User: What is the target, and where does the antibody sit on it?

Reply: It is a ferritin-like domain-containing protein from Bacillales. The site is largely helical, with adjoining loops. All structures and binding outcomes here are computed, not measured.

User: The target sequence is: MALVGELTAIRFYRRLMDMAPNAEHREQIEHAYKDEHKHYRMFAHLYFRLTGRRPDVQPMTVTFATYEEGLKKAFYDEVEAAELYRDTQLLTRSQTIRDIFYEAMTDEMEHAARFSFIYHQL

The starting antibody Fv is: VH: QVQLQQSGAELAKPGASVNLSCKASGYTFTEYNIHWVKQRPGQGLEWIGYIYPADGSTSYNQQFKDKATLTADKSSSTAYMQLSRLTYEDSSVYYCARRDANSIDYDFYFDVWGTGTTVTVSS VL: DVLMTQIPLSLPVSLGDQASISCRSSQNLTKKSVLNEFEWYLQKPGQSPKLLIYKISDRFSGVPDRFSGSGSGTDFTLKISRVEAEDLGVYYCFQSYHKPRTFGSGTKLEIK

Co-folded model of the target and the binder:
């Protein structure tokens, strides 16, 4: 689930960056885009250590008609991801796994703040 | 073979509208953006905007927002650009080009271009 | 709008010469970006543009290794180590980082 979500977000935010009205919006979205690549690498590495296999996941295509609509969806997706990662962190005693999900959770919370901030500029 | 086939030359009067087409073949139409580029005779290239055919979302160069309207028909794998309120400055060759919309490897470029459609505006 | 200024506008060469084309942007294209959205295109007479270089320095499939791209920030260069007849035409740089996306002014590579 997390790997599919991260790959989906990578594709989604790339399109959102292309639609940004100015450099400030693009820069905020690109920050989240970079972090989604980081998260994918962290989770793919963890997956390999736990299973001995590389992940085989297919991203979903996110659709939206306007930049404003897409940005709003991105905000909700980040809030939901933060909740998921928090719940996952709370299910384990492994400090390594807890640290990974804490980093991802706090990044997703940061992204939600960035998206909310630029959304209000519209 | 990946191709973008553009419609034939257009003659129009000032104030009229034209609809240019760009038919895609040899690839999954909804995986690539279709961009439009203007080239005036003997001049350089100007970016107009693009459409993402999967959902019809668009992005425009501000200079062209009141000039060009981009649409796409998924069933025919064809992108369209309508140019409205034509003036003599709209006389140009217009290219469509595809650019990957969904790559995760940072590989974004115009790898396939149409052959161009010449629009001539004269009274 | 980001202005992309190419120098020279016309570059007369003899076949086999080395050629160097400069593209300068009015704004930084690489700061804070991992994408390096800068490309070089060649338009031969009567043809559509064709991709040569993407991500500043990566050669597109089928492009000879005599083409090389370099640069960062606001200054970018395309070099051709040994010009061949098929290399003649107009070269355009392109940036996709700032909106609107913009092409350079063009450099015509032609025989002396």
């Amino acid at each position: 689930m997390a790997l599919v979500g991260e790959l989906t977000a990578i594709r989604f935010y790339r399109r959102l960056m292309d639609m940004a009205p100015n450099a400030e919006h693009r820069e905020q979205i690109e920050h989240a885009y970079k972090d989604e690549h980081k998260h994918y690498r962290m989770f793919a590495h963890l997956y390999f250590r736990l299973t001995g296999r590389r992940p085989d996941v297919q991203p979903m295509t996110v659709t939206f008609a306007t930049y404003e609509e897409g940005l709003k969806k991105a905000f909700y997706d980040e809030v939901e991801a933060a909740e998921l990662y928090r719940d996952t962190q709370l299910l384990t005693r492994s400090q390594t796994i807890r640290d990974i999900f804490y980093e991802a959770m706090t990044d997703e919370m940061e992204h939600a703040a960035r998206f909310s901030f630029i959304y209000h500029q519209l | 073979q990946v191709q973008l086939q553009q419609s034939g030359a257009e003659l129009a009067k000032p104030g009229a509208s034209v609809n240019l087409s760009c038919k895609a073949s040899g690839y999954t139409f909804t995986e690539y953006n279709i961009h439009w580029v203007k080239q005036r005779p003997g001049q350089g290239l100007e970016w107009i905007g693009y459409i993402y055919p999967a959902d019809g979302s668009t992005s425009y160069n501000q200079q062209f927002k009141d000039k060009a309207t981009l649409t796409a028909d998924k069933s025919s794998s064809t992108a369209y650009m309508q140019l409205s309120r034509l003036t003599y400055e709209d006389s140009s060759v217009y290219y469509c080009a595809r650019r990957d919309a969904n790559s995760i490897d940072y590989d974004f470029y115009f790898d396939v271009w149409g052959t161009g459609t010449t629009v001539t505006v004269s009274s | 709008d980001v202005l992309m200024t190419q120098i020279p506008l016309s570059l007369p060469v003899s076949l086999g010469d080395q050629a160097s084309i400069s593209c300068r942007s009015s704004q930084n294209l690489t700061k804070k970006s991992v994408l390096n959205e800068f490309e070089w295109y060649l338009q031969k007479p009567g043809q559509s543009p064709k991709l040569l270089i993407y991500k500043i320095s990566d050669r597109f499939s089928g492009v000879p290794d005599r083409f090389s791209g370099s640069g960062s920030g606001t200054d970018f260069t395309l070099k051709i180590s040994r010009v061949e007849a098929e290399d003649l035409g107009v070269y355009y740089c392109f940036q996709s980082y700032h909106k609107p996306r913009t092409f350079g002014s063009g450099t015509k590579l032609e025989i002396k």

Does heavy-chain Tyr52Lys + Ala54Ile, numbered sequentially along the chain, reduce affinity?

Reply: Yes, predicted affinity falls sharply. In CDR-H2, Tyr52 originally rests against target Arg15, while Ala54 grazes target Thr63. The variant has no reliable pose. Lysine might repel Arg15, but neither change is isolated, and the starting design remains the incumbent.

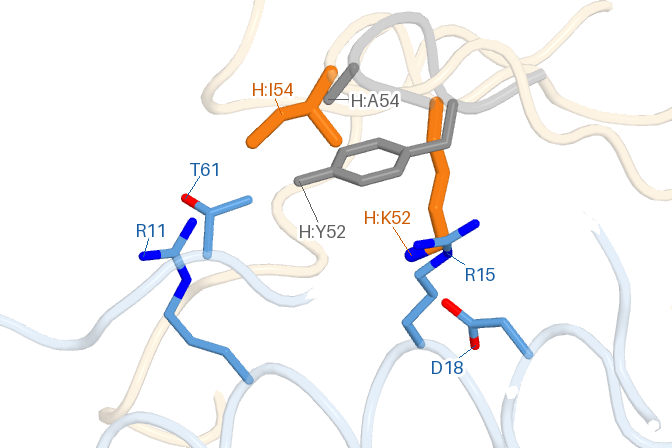
Heavy-chain Tyr52Lys + Ala54Ile near Arg11, Arg15, Asp18 and Thr61, with old side chains gray, new ones orange and target residues blue. Only one of the repeated predictions is pictured each time, with dashes for its possible hydrogen bonds; some don't hold up in repeat predictions, and the text doesn't count them.

User: Heavy-chain Tyr52Lys + light-chain Tyr97Val: good idea or bad for binding?

Reply: Bad; predicted binding drops steeply. Tyr97, in CDR-L3, starts out packed against target Arg26 and hydrogen-bonded to it through the backbone. Again no dependable pose emerges. The shared Lys52 is the natural suspect, though it never appears alone.

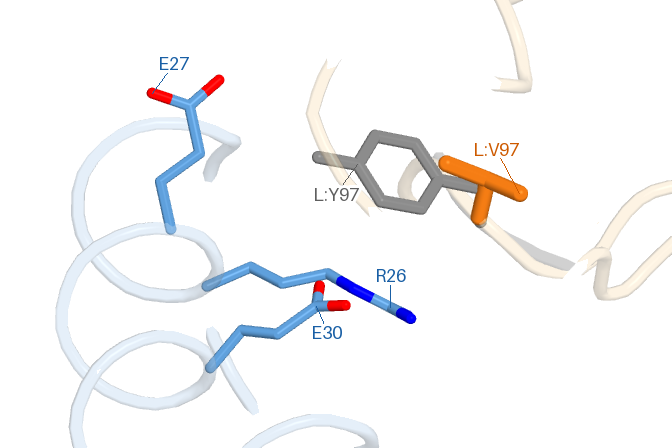
Light-chain Tyr97Val, overlaid on the earlier design's pose, near target Arg26, Glu27 and Glu30.

User: Is binding diminished in the heavy-chain Tyr50Phe variant?

Reply: No, it is predicted to be enhanced. This CDR-H2 ring lies against target Asp18 with or without its hydroxyl. Light-chain Arg101 gains a hydrogen bond to Asp18's backbone, while light-chain Tyr97 loses its bond to target Arg26. Packing seems to be all the ring needs to supply. This becomes the incumbent.

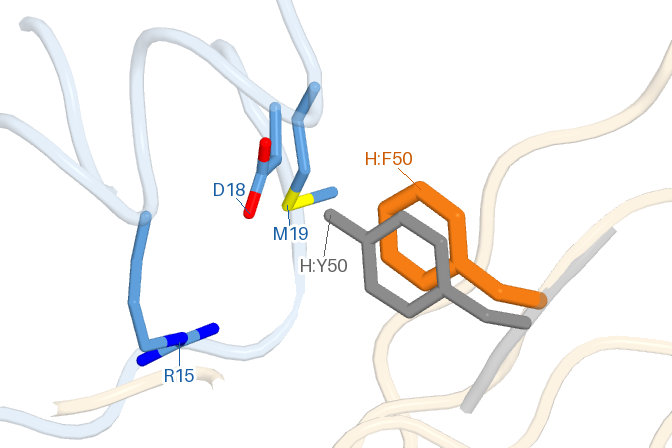
Heavy-chain Tyr50Phe near target Arg15, Asp18 and Met19.

User: Does heavy-chain Asn102Glu + light-chain Tyr97Leu reduce affinity?

Reply: Yes, modelled affinity decreases. In CDR-H3, Glu102 keeps asparagine's contacts with target Arg11 and adds a salt bridge, but heavy-chain Glu31 loses its bridge to that arginine. Leu97 still leans on target Arg26. With hydrogen bonds also gained at target His37, the contacts don't clearly explain the decline.

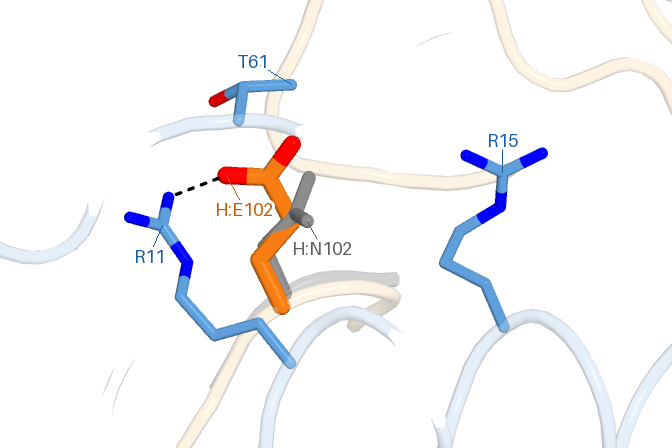
Heavy-chain Asn102Glu near target Arg11, Arg15 and Thr61.

User: What about heavy-chain Asn102Glu alone, good idea or bad?

Reply: Neither, really; predicted binding holds steady. Glu102 again takes over the bridge to target Arg11 from heavy-chain Glu31, probably an even trade. The previous decline therefore seems to involve light-chain Leu97 in that particular combination. The incumbent stays.

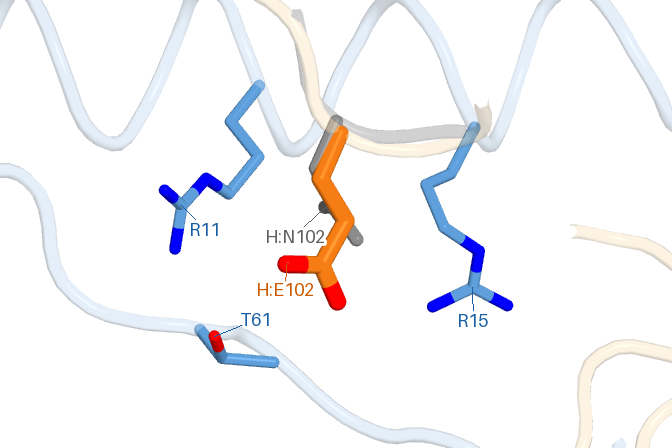
Heavy-chain Asn102Glu beside target Arg11, Arg15 and Thr61.

User: Is binding diminished with heavy-chain Tyr106Asn?

Reply: No, it is computed to be about the same. This CDR-H3 tyrosine lies against target Tyr33 and His37. The smaller asparagine lets go of His37 but still touches Tyr33 and hydrogen-bonds to it, so the ring appears dispensable. The change isn't kept.

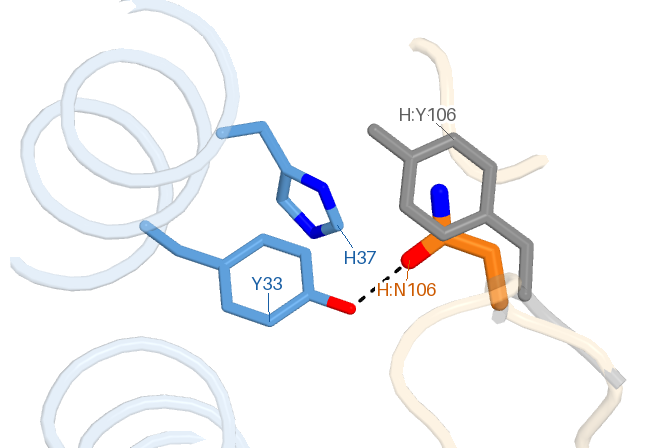
Heavy-chain Tyr106Asn near target Tyr33 and His37.

User: Does heavy-chain Tyr52Phe + Asn102Glu reduce affinity?

Reply: No, predicted affinity increases. Phe52 keeps the ring against target Arg15 and also reaches Thr61 in a target loop. Glu102 again replaces heavy-chain Glu31 in bridging to target Arg11, but now also contacts Arg15 and hydrogen-bonds to Thr61. Since Glu102 alone is neutral, the gain probably comes from Phe52 or from the pair fitting together. Both join the incumbent.

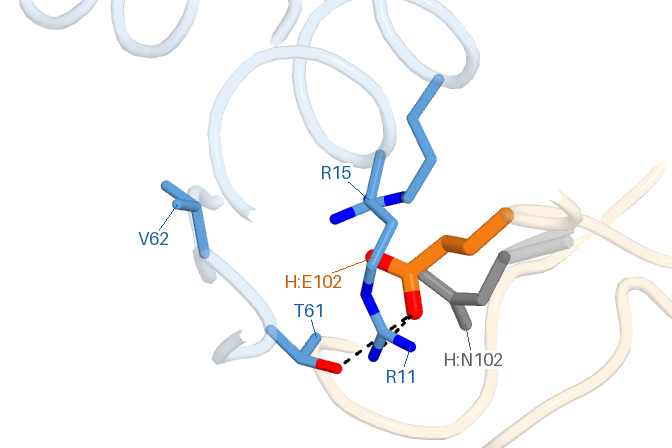
Heavy-chain Asn102Glu near target Arg11, Arg15, Thr61 and Val62.

User: Heavy-chain Tyr106Asn on this incumbent: good idea or bad?

Reply: Neither; modelled binding barely moves. Asparagine again trades contact with target His37 for a hydrogen bond to target Tyr33. Light-chain Lys32 and Val34 lose contacts while light-chain Leu35 gains contact with target Glu30, apparently with little net effect. The incumbent stands.

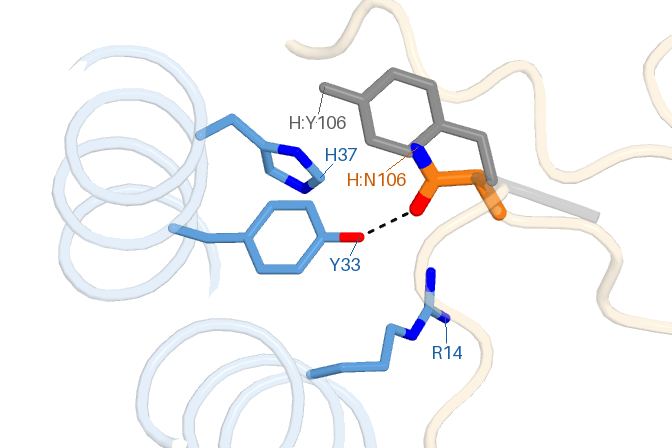
Heavy-chain Tyr106Asn near target Arg14, Tyr33 and His37.

User: Is binding diminished with heavy-chain Tyr106Asn + Asp107Tyr + light-chain Tyr97Leu?

Reply: No, the prediction improves. Asn106 leaves target Tyr33 and His37 and only brushes target Arg14. Position 107 has no lasting target contact before or after. Leu97 retains the packing against target Arg26 and restores the backbone hydrogen bond, although light-chain Glu37 loses its bridge to Arg26. These contacts explain little, and no single change can take the credit. All three enter the incumbent.

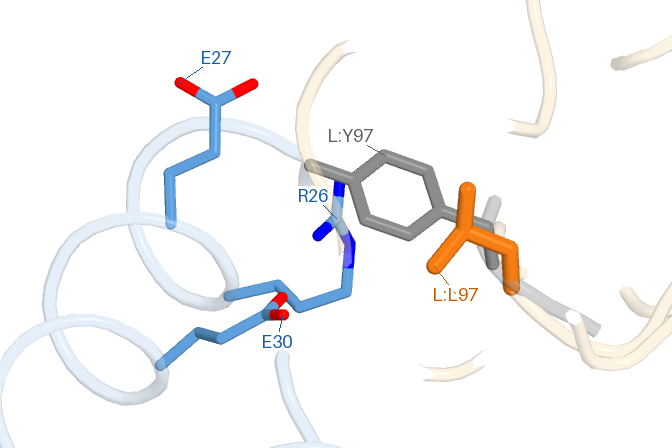
Light-chain Tyr97Leu near target Arg26, Glu27 and Glu30.

User: Does light-chain Lys99Ala reduce affinity?

Reply: No, predicted affinity seems steady. This CDR-L3 lysine only skims target Met19, Ala20 and Pro21, while alanine settles against Pro21. The long, charged side chain apparently contributes little. The incumbent is unchanged.

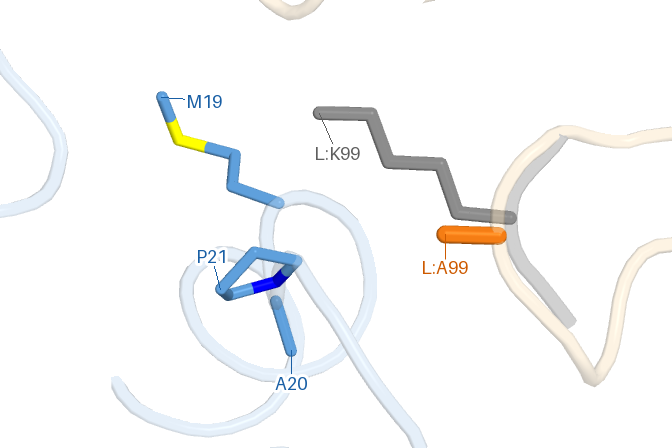
Light-chain Lys99Ala near target Met19, Ala20 and Pro21.

User: Heavy-chain Asp55Pro + Ser57Ala + light-chain Leu97Met: good idea or bad?

Reply: Bad; computed binding drops a long way. In CDR-H2, Asp55 forms a salt bridge with target Arg15 and a hydrogen bond to the backbone of target Phe64, and Ser57 hydrogen-bonds to Arg15. Proline and alanine offer only packing, so Arg15 loses these polar partners, a plausible cause. Heavy-chain Phe52 and Glu102 also lose target Thr61. Met97 keeps the backbone bond to target Arg26 but not the packing.

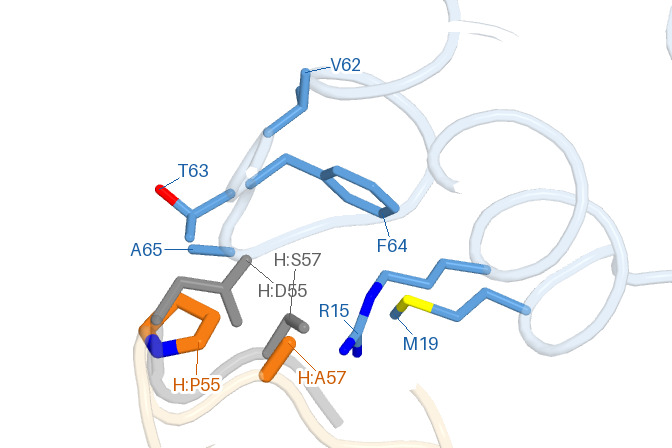
Heavy-chain Asp55Pro + Ser57Ala near target Arg15, Met19, Thr63, Phe64 and Ala65.

User: Is binding diminished with heavy-chain Asp55Pro alone?

Reply: Yes, the predicted loss is large, and no trustworthy pose remains. This change is enough by itself. Proline removes the carboxylate that pairs with target Arg15 and also constrains the loop's backbone; either could be responsible. Asp55 stays.

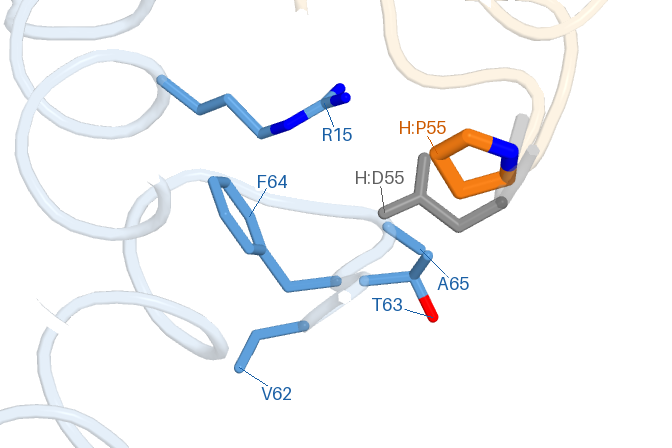
Heavy-chain Asp55Pro near target Arg15, Thr63 and Phe64.

User: Does heavy-chain Glu102His + light-chain Leu97Met reduce affinity?

Reply: No, modelled affinity is about level. His102 still fits against target Arg11, Arg15 and Thr61, and hydrogen-bonds to Arg11. It gives up glutamate's salt bridge and Thr61 hydrogen bond, but heavy-chain Glu31 resumes bridging to Arg11, perhaps compensating. Met97 again keeps only the backbone bond to target Arg26. Neither change is adopted.

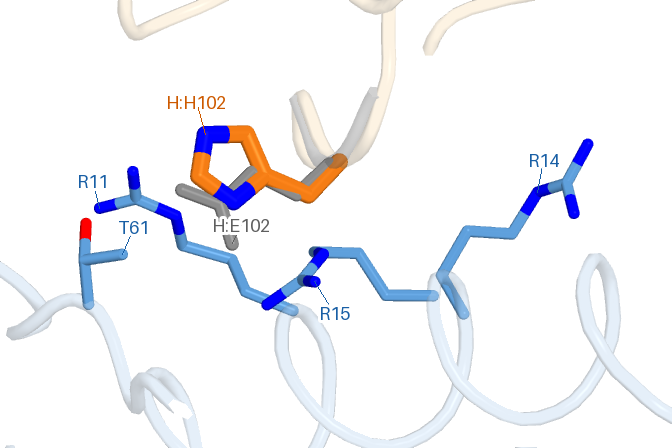
Heavy-chain Glu102His near target Arg11, Arg14, Arg15 and Thr61.

User: Heavy-chain Ala101Val + Ile104Pro + light-chain Ser33Thr: good idea or bad?

Reply: Bad; predicted binding falls heavily. In CDR-H3, Ile104 nestles against target Leu7, Ile10 and Arg11, whereas proline makes no stable contact. Val101 presses on target Arg15, which alanine only grazes, and heavy-chain Glu102 loses packing against Arg15 and target Thr61. In CDR-L1, Thr33 preserves serine's hydrogen bond to target Glu30. Lost hydrophobic contact seems the likeliest cause, though none of the changes is isolated.

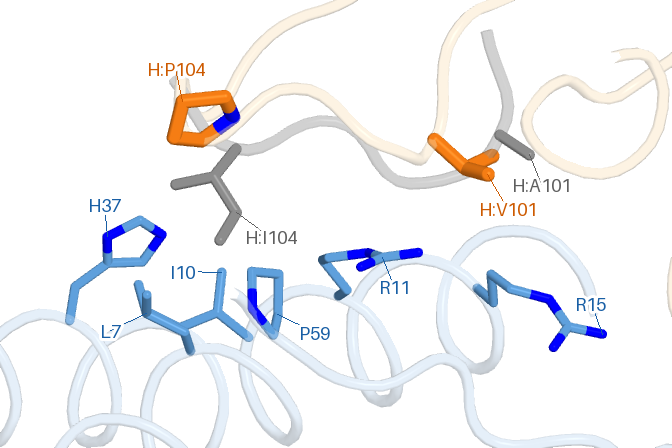
Heavy-chain Ile104Pro + Ala101Val near target Leu7, Ile10, Arg11 and Arg15.

User: Is binding diminished in the light-chain Arg101Lys variant?

Reply: No, it is predicted to be essentially undiminished. In CDR-L3, lysine keeps the salt bridge to target Asp18 while dropping arginine's hydrogen bond to that residue's backbone. Positive charge appears sufficient. The incumbent keeps arginine.

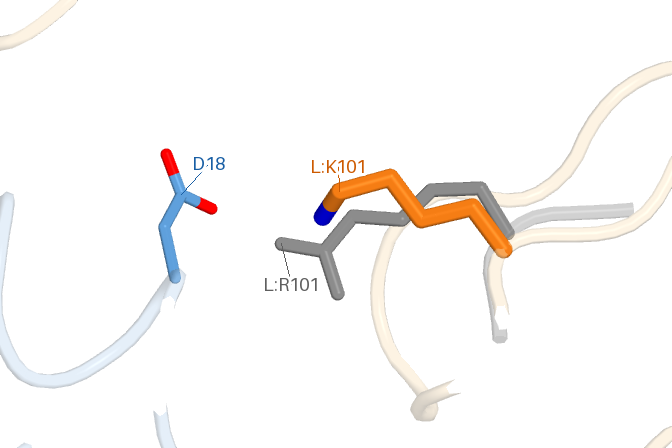
Light-chain Arg101Lys beside target Asp18.

User: Which design is best overall?

Reply: The incumbent, with heavy-chain Tyr50Phe + Tyr52Phe + Asn102Glu + Tyr106Asn + Asp107Tyr + light-chain Tyr97Leu. It has a confidently modelled interface and is predicted to bind far better than the start.

Its sequence is: VH: QVQLQQSGAELAKPGASVNLSCKASGYTFTEYNIHWVKQRPGQGLEWIGFIFPADGSTSYNQQFKDKATLTADKSSSTAYMQLSRLTYEDSSVYYCARRDAESIDNYFYFDVWGTGTTVTVSS VL: DVLMTQIPLSLPVSLGDQASISCRSSQNLTKKSVLNEFEWYLQKPGQSPKLLIYKISDRFSGVPDRFSGSGSGTDFTLKISRVEAEDLGVYYCFQSLHKPRTFGSGTKLEIK

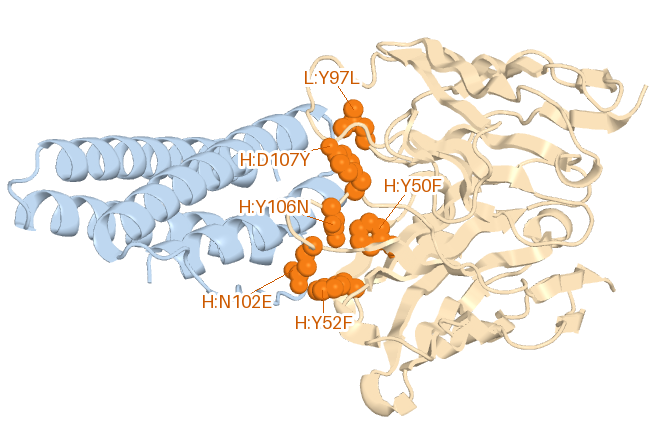
The final complex, with the target pale blue, the binder pale orange and side chains that differ from the start as orange spheres.

User: So what does this target want from a binder?

Reply: The predictions favor surrounding its arginines with rings and acidic or polar groups. Target Arg15 is served by heavy-chain Phe52, Asp55 and Ser57, and target Arg11 by a glutamate at heavy-chain 102 or 31. Target Arg14 meets heavy-chain Phe108 and light-chain Glu37, though neither is varied here.

Target Asp18 suits phenylalanine at heavy-chain 50 and a positive charge at light-chain 101. Heavy-chain Ile104 supplies hydrophobic bulk against target Leu7 and Ile10, and a small hydroxyl side chain at light-chain 33 pairs with target Glu30. Heavy-chain 106 and light-chain 99 tolerate smaller residues, while the effect of light-chain 97 seems to depend on the accompanying changes.

The predictions argue most clearly against proline at heavy-chain 55. Lysine at heavy-chain 52 and proline at heavy-chain 104 also look worth avoiding, although both appear only alongside other changes.